Q: The target is a STAS-like domain-containing protein from Cyanophyceae.

Its sequence is: MLYKVYDITGKFATDCDSGQELYDLIYPQLEQGKSVELDFTDVGVFASAFFNYAIGQLLQHKIVVDQLNHLLTFKALSPMGHNVLKRVVDNAKQYYADPQSRQAVDTVLEEYAASL

The starting minibinder is: SEEEIEAEVSNIVFDIVSDVRREVRRRGGNPSRSEIREIIEEFVDKALREYPHLRSLILKELREYAKR

The two are predicted to dock like this:
Amino acid sequence: MLYKVYDITGKFATDCDSGQELYDLIYPQLEQGKSVELDFTDVGVFASAFFNYAIGQLLQHKIVVDQLNHLLTFKALSPMGHNVLKRVVDNAKQYYADPQSRQAVDTVLEEYAASL
Amino acid sequence: SEEEIEAEVSNIVFDIVSDVRREVRRRGGNPSRSEIREIIEEFVDKALREYPHLRSLILKELREYAKR
């Protein structure tokens, strides 16, 4: 299944809502073992929030993680987009693998941010 | 553009938090709350020195990130 990301985000793949929309389209396909190709033609700006919601959330599902490299491919993603995606995926792997470490950092970060 | 700046700031803040998580994990054991805060401050301070023109936007985004 091919998805043109521009049809969801336009030029700016930057927000949580469009990320969630893409996730909702692709997760059922990936869960069924179907291949998904994401076409980023004409998408020029990327934020971690978009990729965290669209792709990072997939990593909470063990079955999807085991097959992700086979099923999910990225077309026309710029070098900048690849860098953002890699950081998001690396973070999500650690985030979902260690709930206790995740909780400890989140608690202190919330306290730090509140003191700003 | 405003959208490009917002994306850049979002990416900077995501990277700060990701680097904090990686450093906490690298230290191993159970770092104390004060050790974790020290790590957060180090990476935030580094980012603010690297992007002084975005200081206010980075701090605003950190507050928003912490709520999510």
């Amino acid at each position: 299944m091919l998805y043109k990301v521009y049809d969801i985000t336009g030029k700016f793949a930057t927000d949580c809502d469009s990320g969630q929309e893409l996730y909702d389209l692709i997760y059922p396909q990936l869960e069924q073992g179907k291949s998904v190709e994401l076409d980023f033609t004409d998408v020029g700006v990327f934020a971690s929030a978009f990729f965290n919601y669209a792709i990072g959330q997939l990593l909470q599902h063990k079955i999807v993680v085991d097959q992700l490299n086979h099923l999910l491919t990225f077309k026309a993603l710029s070098p900048m987009g690849h860098n953002v995606l890699k950081r998001v995926v690396d973070n999500a792997k650690q985030y979902y693998a260690d709930p206790q470490s995740r909780q400890a950092v989140d608690t202190v970060l919330e306290e730090y941010a509140a003191s700003l | 553009s405003e959208e490009e700046i917002e994306a850049e700031v979002s990416n900077i803040v995501f990277d700060i938090v990701s680097d904090v998580r990686r450093e906490v994990r690298r230290r191993g054991g159970n770092p104390s709350r004060s050790e974790i805060r020290e790590i957060i401050e180090e990476f935030v301070d580094k980012a603010l020195r690297e992007y002084p023109h975005l200081r206010s936007l980075i701090l605003k985004e950190l507050r928003e990130y912490a709520k999510r």

All structures and binding effects here are computed by a model, not measured.

Would you expect F to H at position 14 to loosen the binder's hold on the target?

A: Yes, the predicted hold loosens greatly. In the binder's first helix, F14 rests against the target's S48, N52, V88 and N91. Histidine no longer reaches N52, and the binder's third helix loses contacts with target L109 and A113. A smaller, more polar ring probably fills this site poorly. The starting design remains the parent, the best design so far, on which the next step builds.

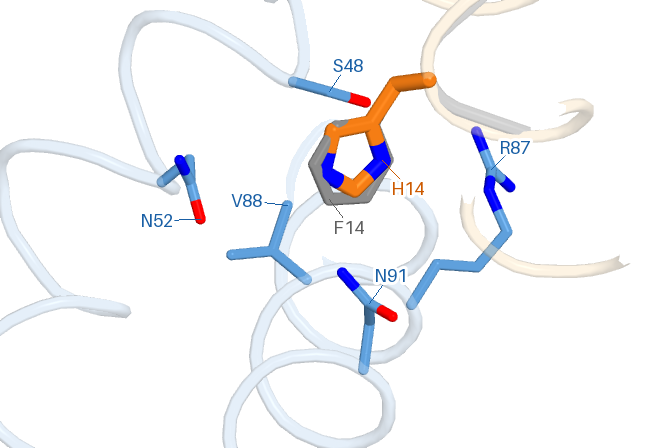
F to H at position 14, with the old side chain in gray, the new one in orange, and target S48, N52, R87, V88 and N91 in blue. Only one of the repeated predictions is pictured each time, with dashes for its possible hydrogen bonds; the text follows the consensus of the predictions, so the two can differ.

Q: Is there any binding benefit from I to S at position 40?

A: None. It is a large predicted liability. In the binder's second helix, I40 meets a hydrophobic patch formed by target V108, L109 and Y112. Serine keeps only L109, and seems too small and polar to cover the patch. Contacts gained elsewhere do not compensate, so I40 stays.

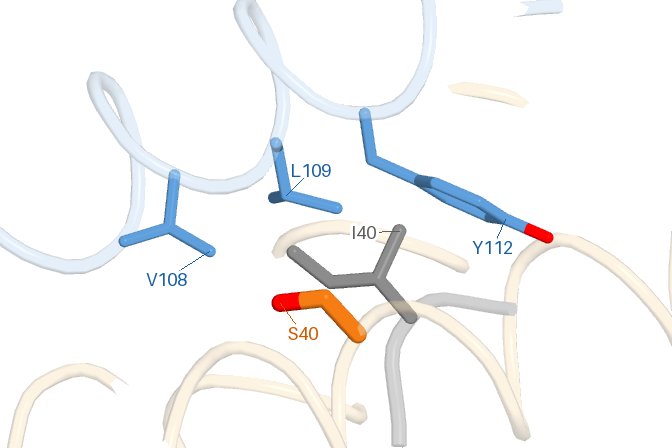
I to S at position 40, beside target V108, L109 and Y112.

Q: Does the variant with F to L at position 14 bind more tightly than the parent?

A: No, it is predicted to bind less tightly. Leucine keeps target S48, V88 and N91 and adds R87, but like histidine it misses N52. The binder's N11 also loses its hydrogen bond to the backbone of target F46. Hydrophobicity alone apparently cannot replace the phenyl ring, and the mutation is dropped.

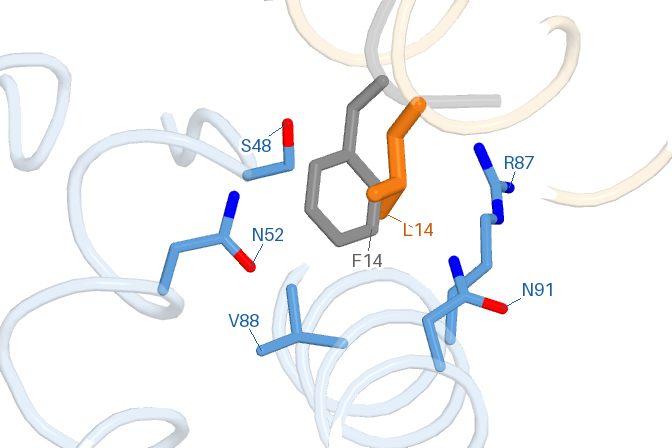
F to L at position 14, among target S48, N52, R87, V88 and N91.

Q: Does I to Y at position 36 make a better or a worse binder?

A: A much worse binder, by prediction. I36, in the binder's second helix, lies against target A104 and V108. Tyrosine adds V105, but the salt bridge from binder R25 to target D98 disappears, as does packing by binder R33 and A66. The bulky ring may push the surfaces out of alignment. The parent keeps I36.

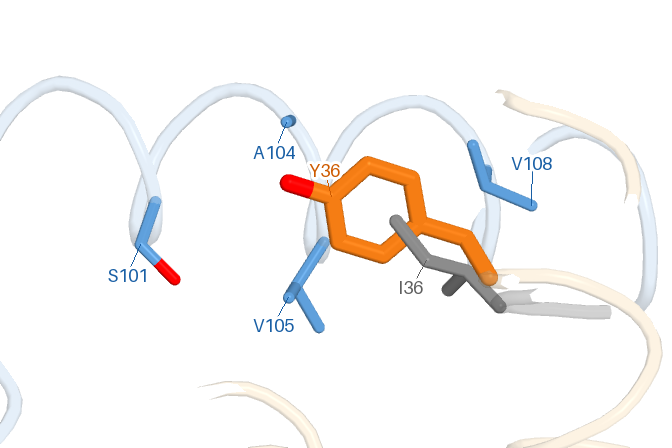
I to Y at position 36, with target S101, A104, V105 and V108.

Q: What does R to N at position 33 do to binding?

A: Nothing notable; predicted binding holds steady. R33, in the binder's second helix, touches target V108 and forms a salt bridge with E111. Asparagine keeps only the V108 contact, which suggests that the bridge contributes little. The parent is unchanged.

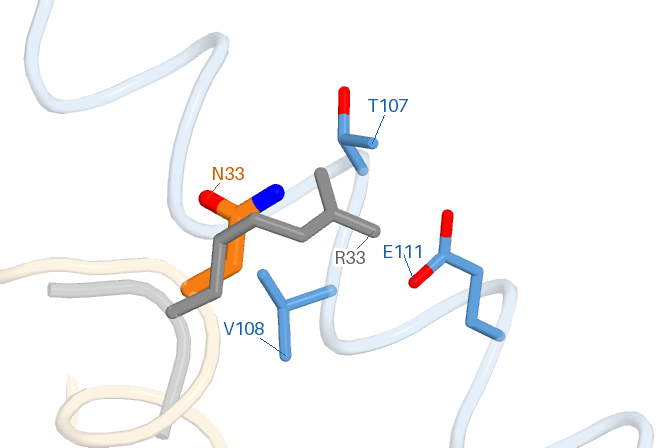
R to N at position 33, near target T107, V108 and E111.

Q: With I to F at position 36 and R to Y at position 68, does the binder grip the target more tightly than the parent does?

A: No, modelled binding is far weaker. Binder F36 gains target V105, while binder R25, R33 and A66 lose the same contacts as with tyrosine there. At the binder's tail, R68 only grazes target C16 and A49, and Y68 finds no lasting contact. The repeated pattern points toward bulk at position 36, though this step cannot separate the mutations. Neither is kept.

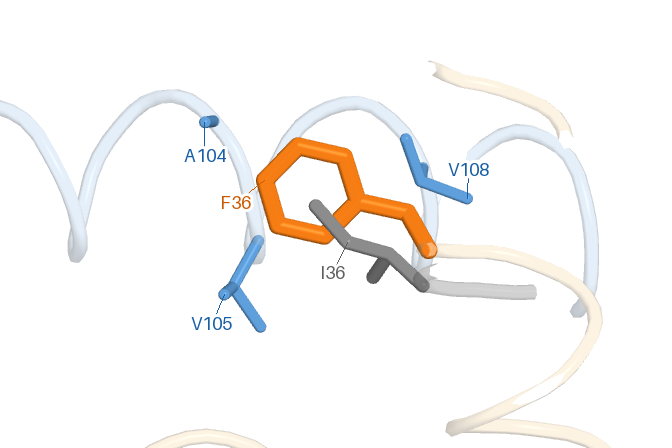
I to F at position 36, against target A104, V105 and V108.

Q: Would you expect R to Y at position 21 to loosen the hold?

A: No, it tightens the predicted hold. R21, in the binder's first helix, lies along target Y95 and V105 and pairs with D106. Tyrosine gives up that salt bridge, keeps Y95 and V105, and adds target R102. A neutral, flat ring plausibly suits this surface better than a positive charge near another arginine. This variant becomes the parent.

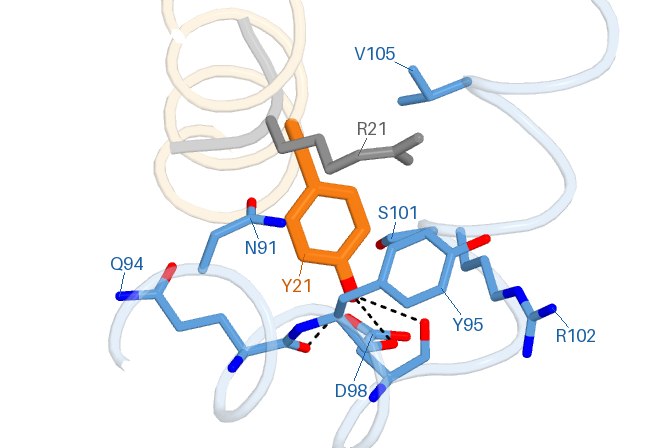
R to Y at position 21, with target residues including Y95, R102 and V105.

Q: Is there any benefit from R to M at position 25 together with E to Q at position 41?

A: No predicted benefit, and no harm. In the binder's first helix, M25 still touches target Q94 and D98 and adds S101, but cannot form arginine's salt bridge with D98. In the second helix, Q41 stays against target Y112 and adds a hydrogen bond to it. The effects may be small or may cancel, and neither mutation carries forward.

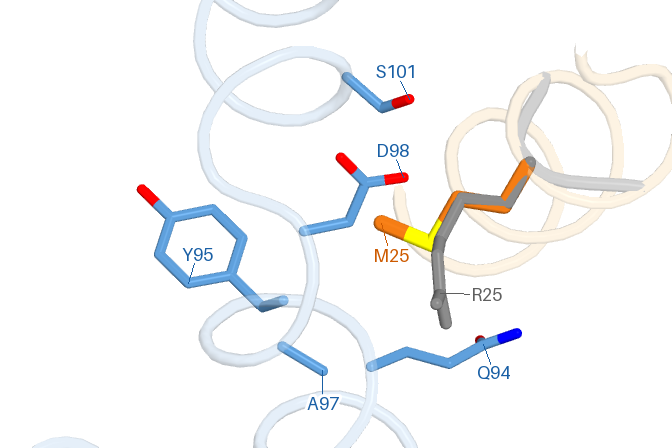
R to M at position 25, with target residues including Q94, D98 and S101.

Q: Does the variant with Y to F at position 21 and R to P at position 33 bind more tightly than the parent?

A: Yes, more tightly in the model. Binder F21 keeps target Y95, R102 and V105 and adds Q94 and S101, perhaps settling more snugly without the hydroxyl. Binder P33 loses the salt bridge to target E111 and only brushes V108, but it sits near the start of the second helix, where proline's rigid backbone is often welcome. Either mutation could be responsible, and both enter the new parent.

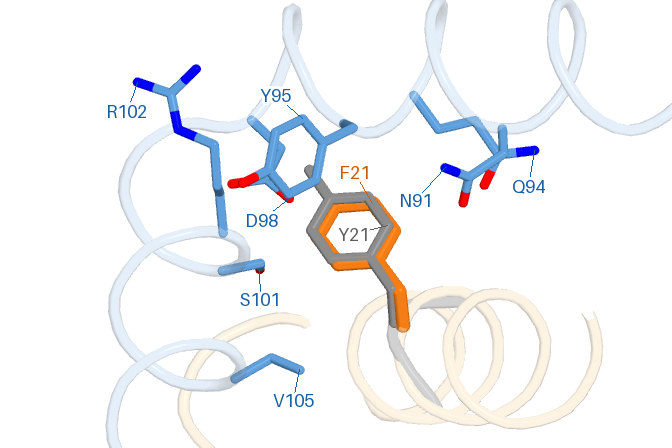
Y to F at position 21, with target residues including Q94, Y95, S101, R102 and V105.

Q: Is the binder better or worse with A to G at position 7?

A: Worse, as computed. The methyl group of A7, in the binder's first helix, sits against target A47, whereas glycine only skims T14, F46 and A47. Binder S10 gains hydrogen bonds to target S48, but the lost packing and glycine's tendency to destabilize helices may outweigh them. A7 stays.

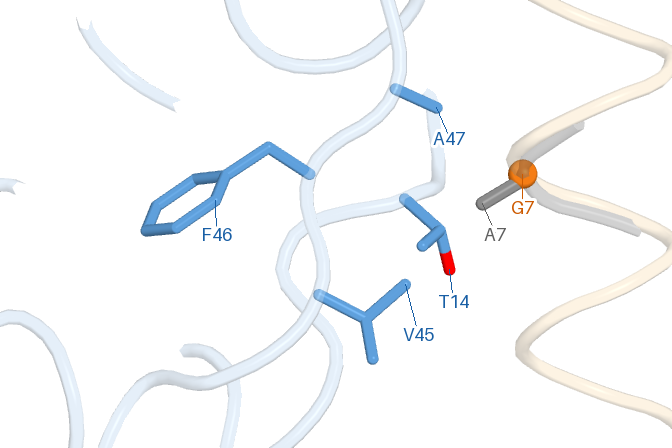
A to G at position 7, facing target T14, V45, F46 and A47.

Q: What does N to Q at position 30 do to binding?

A: Predicted binding stays level. From a binder loop, N30 hydrogen-bonds to target Q100. The longer glutamine keeps that bond and adds some packing with the same residue, so either amide appears to serve. The parent retains N30.

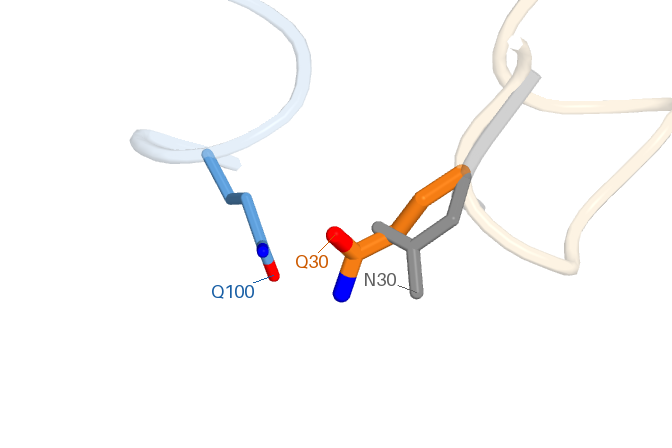
N to Q at position 30, next to target Q100.

Q: Does R to A at position 22 give tighter binding than the parent's?

A: No, computed binding is essentially unchanged. R22, in the binder's first helix, makes only glancing contact with target Q94, and alanine does the same. The long side chain seems to offer this interface little. The mutation is not adopted.

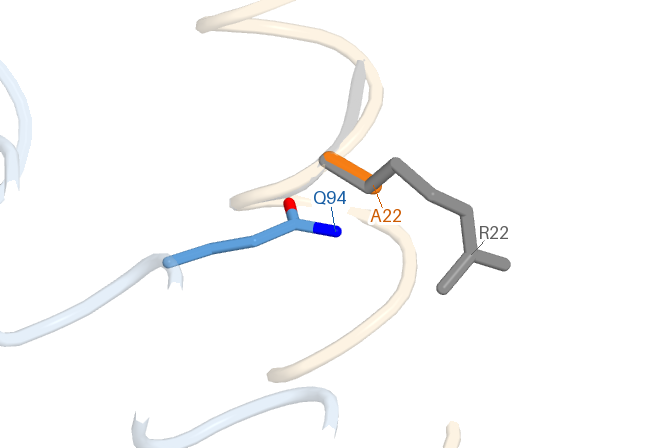
R to A at position 22, near target Q94.

Q: Would you expect S to N at position 10 to loosen the hold?

A: No, the modelled hold tightens. S10, in the binder's first helix, hardly reaches target A47, S48 and A49. Asparagine rests on A47 and hydrogen-bonds to the backbone of S48 and A49. Those residues begin a target helix, where backbone groups often lack partners, and the longer amide probably has the reach to satisfy them. N10 joins the parent.

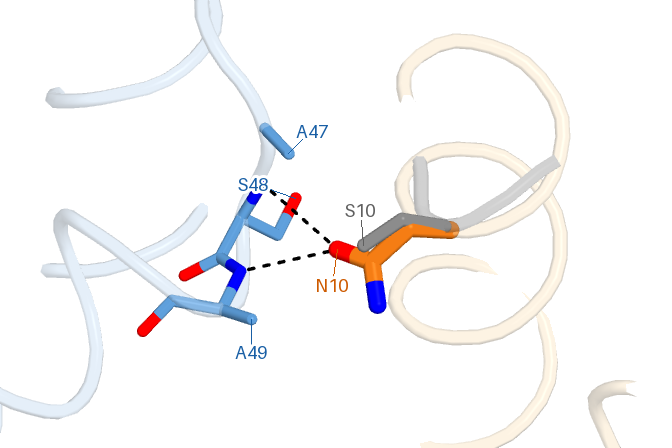
S to N at position 10, beside target A47, S48 and A49.

Q: On this new parent, is there any benefit from A to G at position 7?

A: None; it is again a predicted liability. Alanine's packing against target A47 gives way to faint contact with T14 and A47, this time with no other contacts changing. That strengthens the inference that the methyl group matters, whether for packing or for helix stability. A7 is retained.

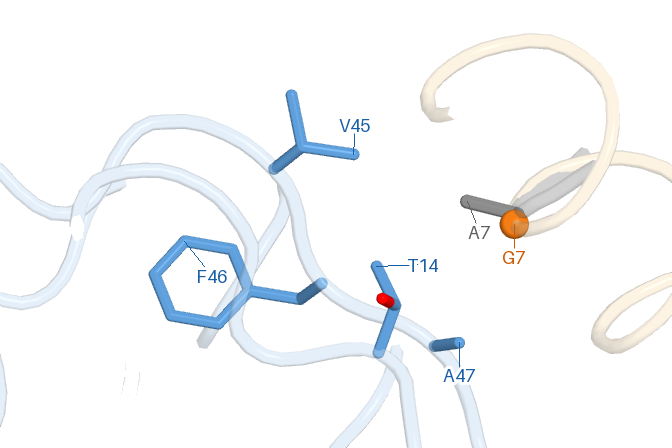
A to G at position 7, with target T14, V45, F46 and A47.

Q: Does the variant with F to Y at position 14 bind more tightly than the parent?

A: No, it is expected to bind about as tightly. Tyrosine keeps target S48 and N52 and adds A49, while letting go of V88 and N91. Unlike histidine and leucine, it preserves both a six-membered aromatic ring and the N52 contact, which may be why it is tolerated. F14 stays.

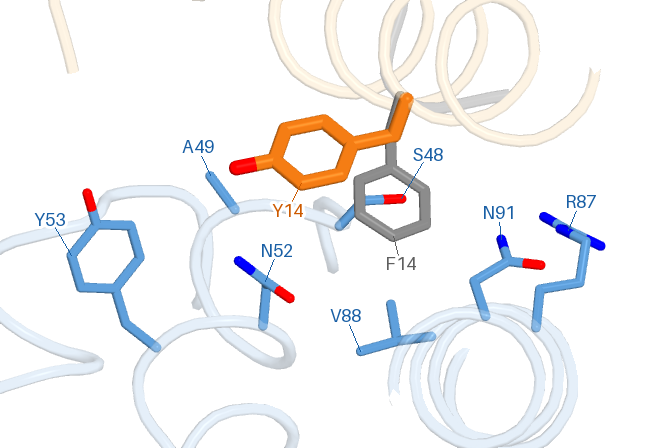
F to Y at position 14, with target residues including S48, A49, N52, V88 and N91.

Q: Does R to I at position 63 make a better or a worse binder?

A: Neither; it stays comparable in the prediction. From the binder's third helix, either side chain leans on target L116, so the charge seems unnecessary. Binder A66 regains target L109 while binder L59 loses L116. The parent stands.

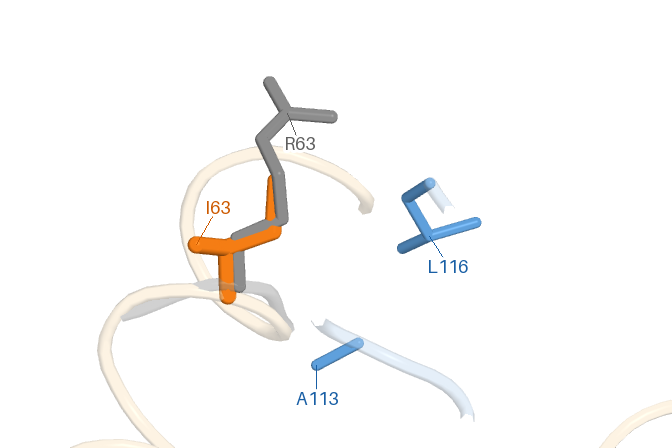
R to I at position 63, near target A113 and L116.

Q: What does F to M at position 14 do to binding?

A: It sharply weakens predicted binding. Of the ring's target partners, methionine keeps only S48, losing N52, V88 and N91. Binder R25 also loses its hydrogen bond to target Q94, but that happens harmlessly with tyrosine at position 14. The likelier cause is that a flexible chain cannot stand in for a broad ring. The mutation is discarded.

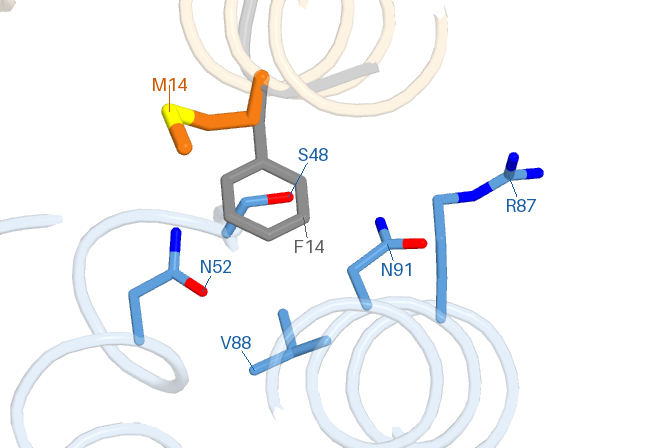
F to M at position 14, among target S48, N52, R87, V88 and N91.

Q: With A to Y at position 7 and V to A at position 17, is binding tighter than the parent's?

A: No, it is predicted to be much weaker. Binder Y7 keeps target A47 and reaches V45, but binder E4 loses V45, and N11 loses its hydrogen bond to the backbone of target F46. Farther along the first helix, A17 nearly gives up valine's contact with target L109. Crowding at one site, a gap at the other, or both could be responsible. Neither mutation is kept.

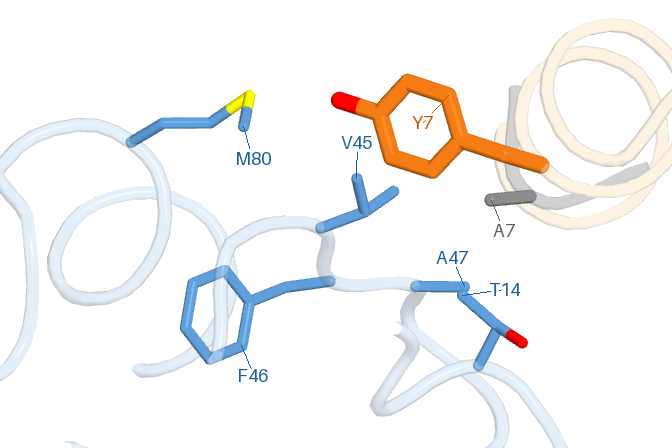
A to Y at position 7, with target T14, V45, F46, A47 and M80.

Q: Would you expect I to L at position 40 to loosen the hold?

A: No, the predicted hold is about the same. Leucine loses target V108 but keeps L109 and Y112, and binder A66 regains L109. Set beside serine's result, this suggests that the site needs hydrophobic bulk but allows some freedom of shape. The parent keeps I40.

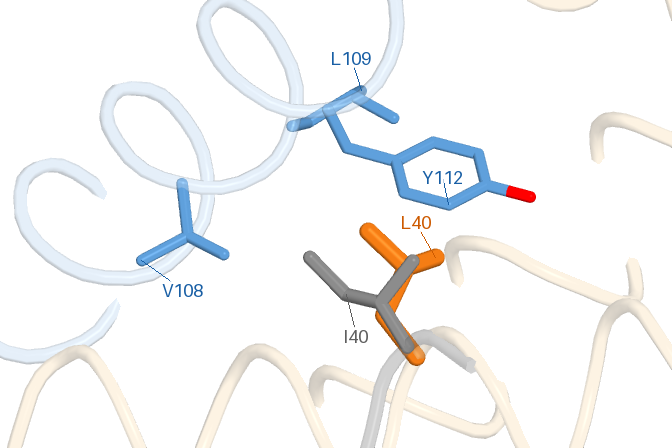
I to L at position 40, against target V108, L109 and Y112.

Q: Which design is best overall?

A: The one with S to N at position 10, R to F at position 21 (by way of tyrosine) and R to P at position 33. Its predicted binding is far better than the starting design's, and its interface is modelled with confidence.

Its sequence is: SEEEIEAEVNNIVFDIVSDVFREVRRRGGNPSPSEIREIIEEFVDKALREYPHLRSLILKELREYAKR

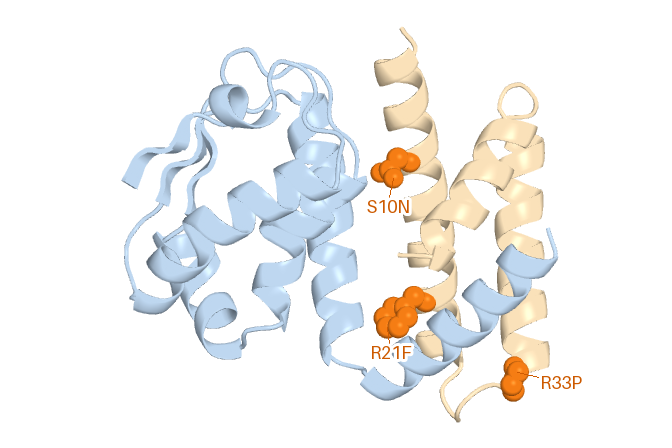
The whole final complex, with the target in pale blue, the binder in pale orange and side chains that differ from the start as orange spheres.

Q: What does this target want from a binder?

A: Along the binder's first helix, the predictions favor alanine at position 7 against target A47, and asparagine at position 10, which joins binder N11 in hydrogen bonding to the target backbone around S48. They favor phenylalanine or tyrosine at position 14, reaching target S48 and N52, and another aromatic ring at position 21 against target Y95, R102 and V105.

On the second helix, they favor branched hydrophobic side chains facing the target from A104 to Y112: isoleucine at position 36, and isoleucine or leucine at position 40. Proline at position 33 belongs to the best design, though its own contribution is unresolved. Binder positions 22, 30 and 63 tolerate the mutations tried, and salt bridges to target D106 and E111 appear dispensable.

The predictions argue against glycine at position 7, histidine, leucine or methionine at position 14, serine at position 40, and tyrosine or probably phenylalanine at position 36. They also disfavor tyrosine at position 7 combined with alanine at position 17. A larger side chain seems to help only where it adds contact without dislodging the important contacts around it.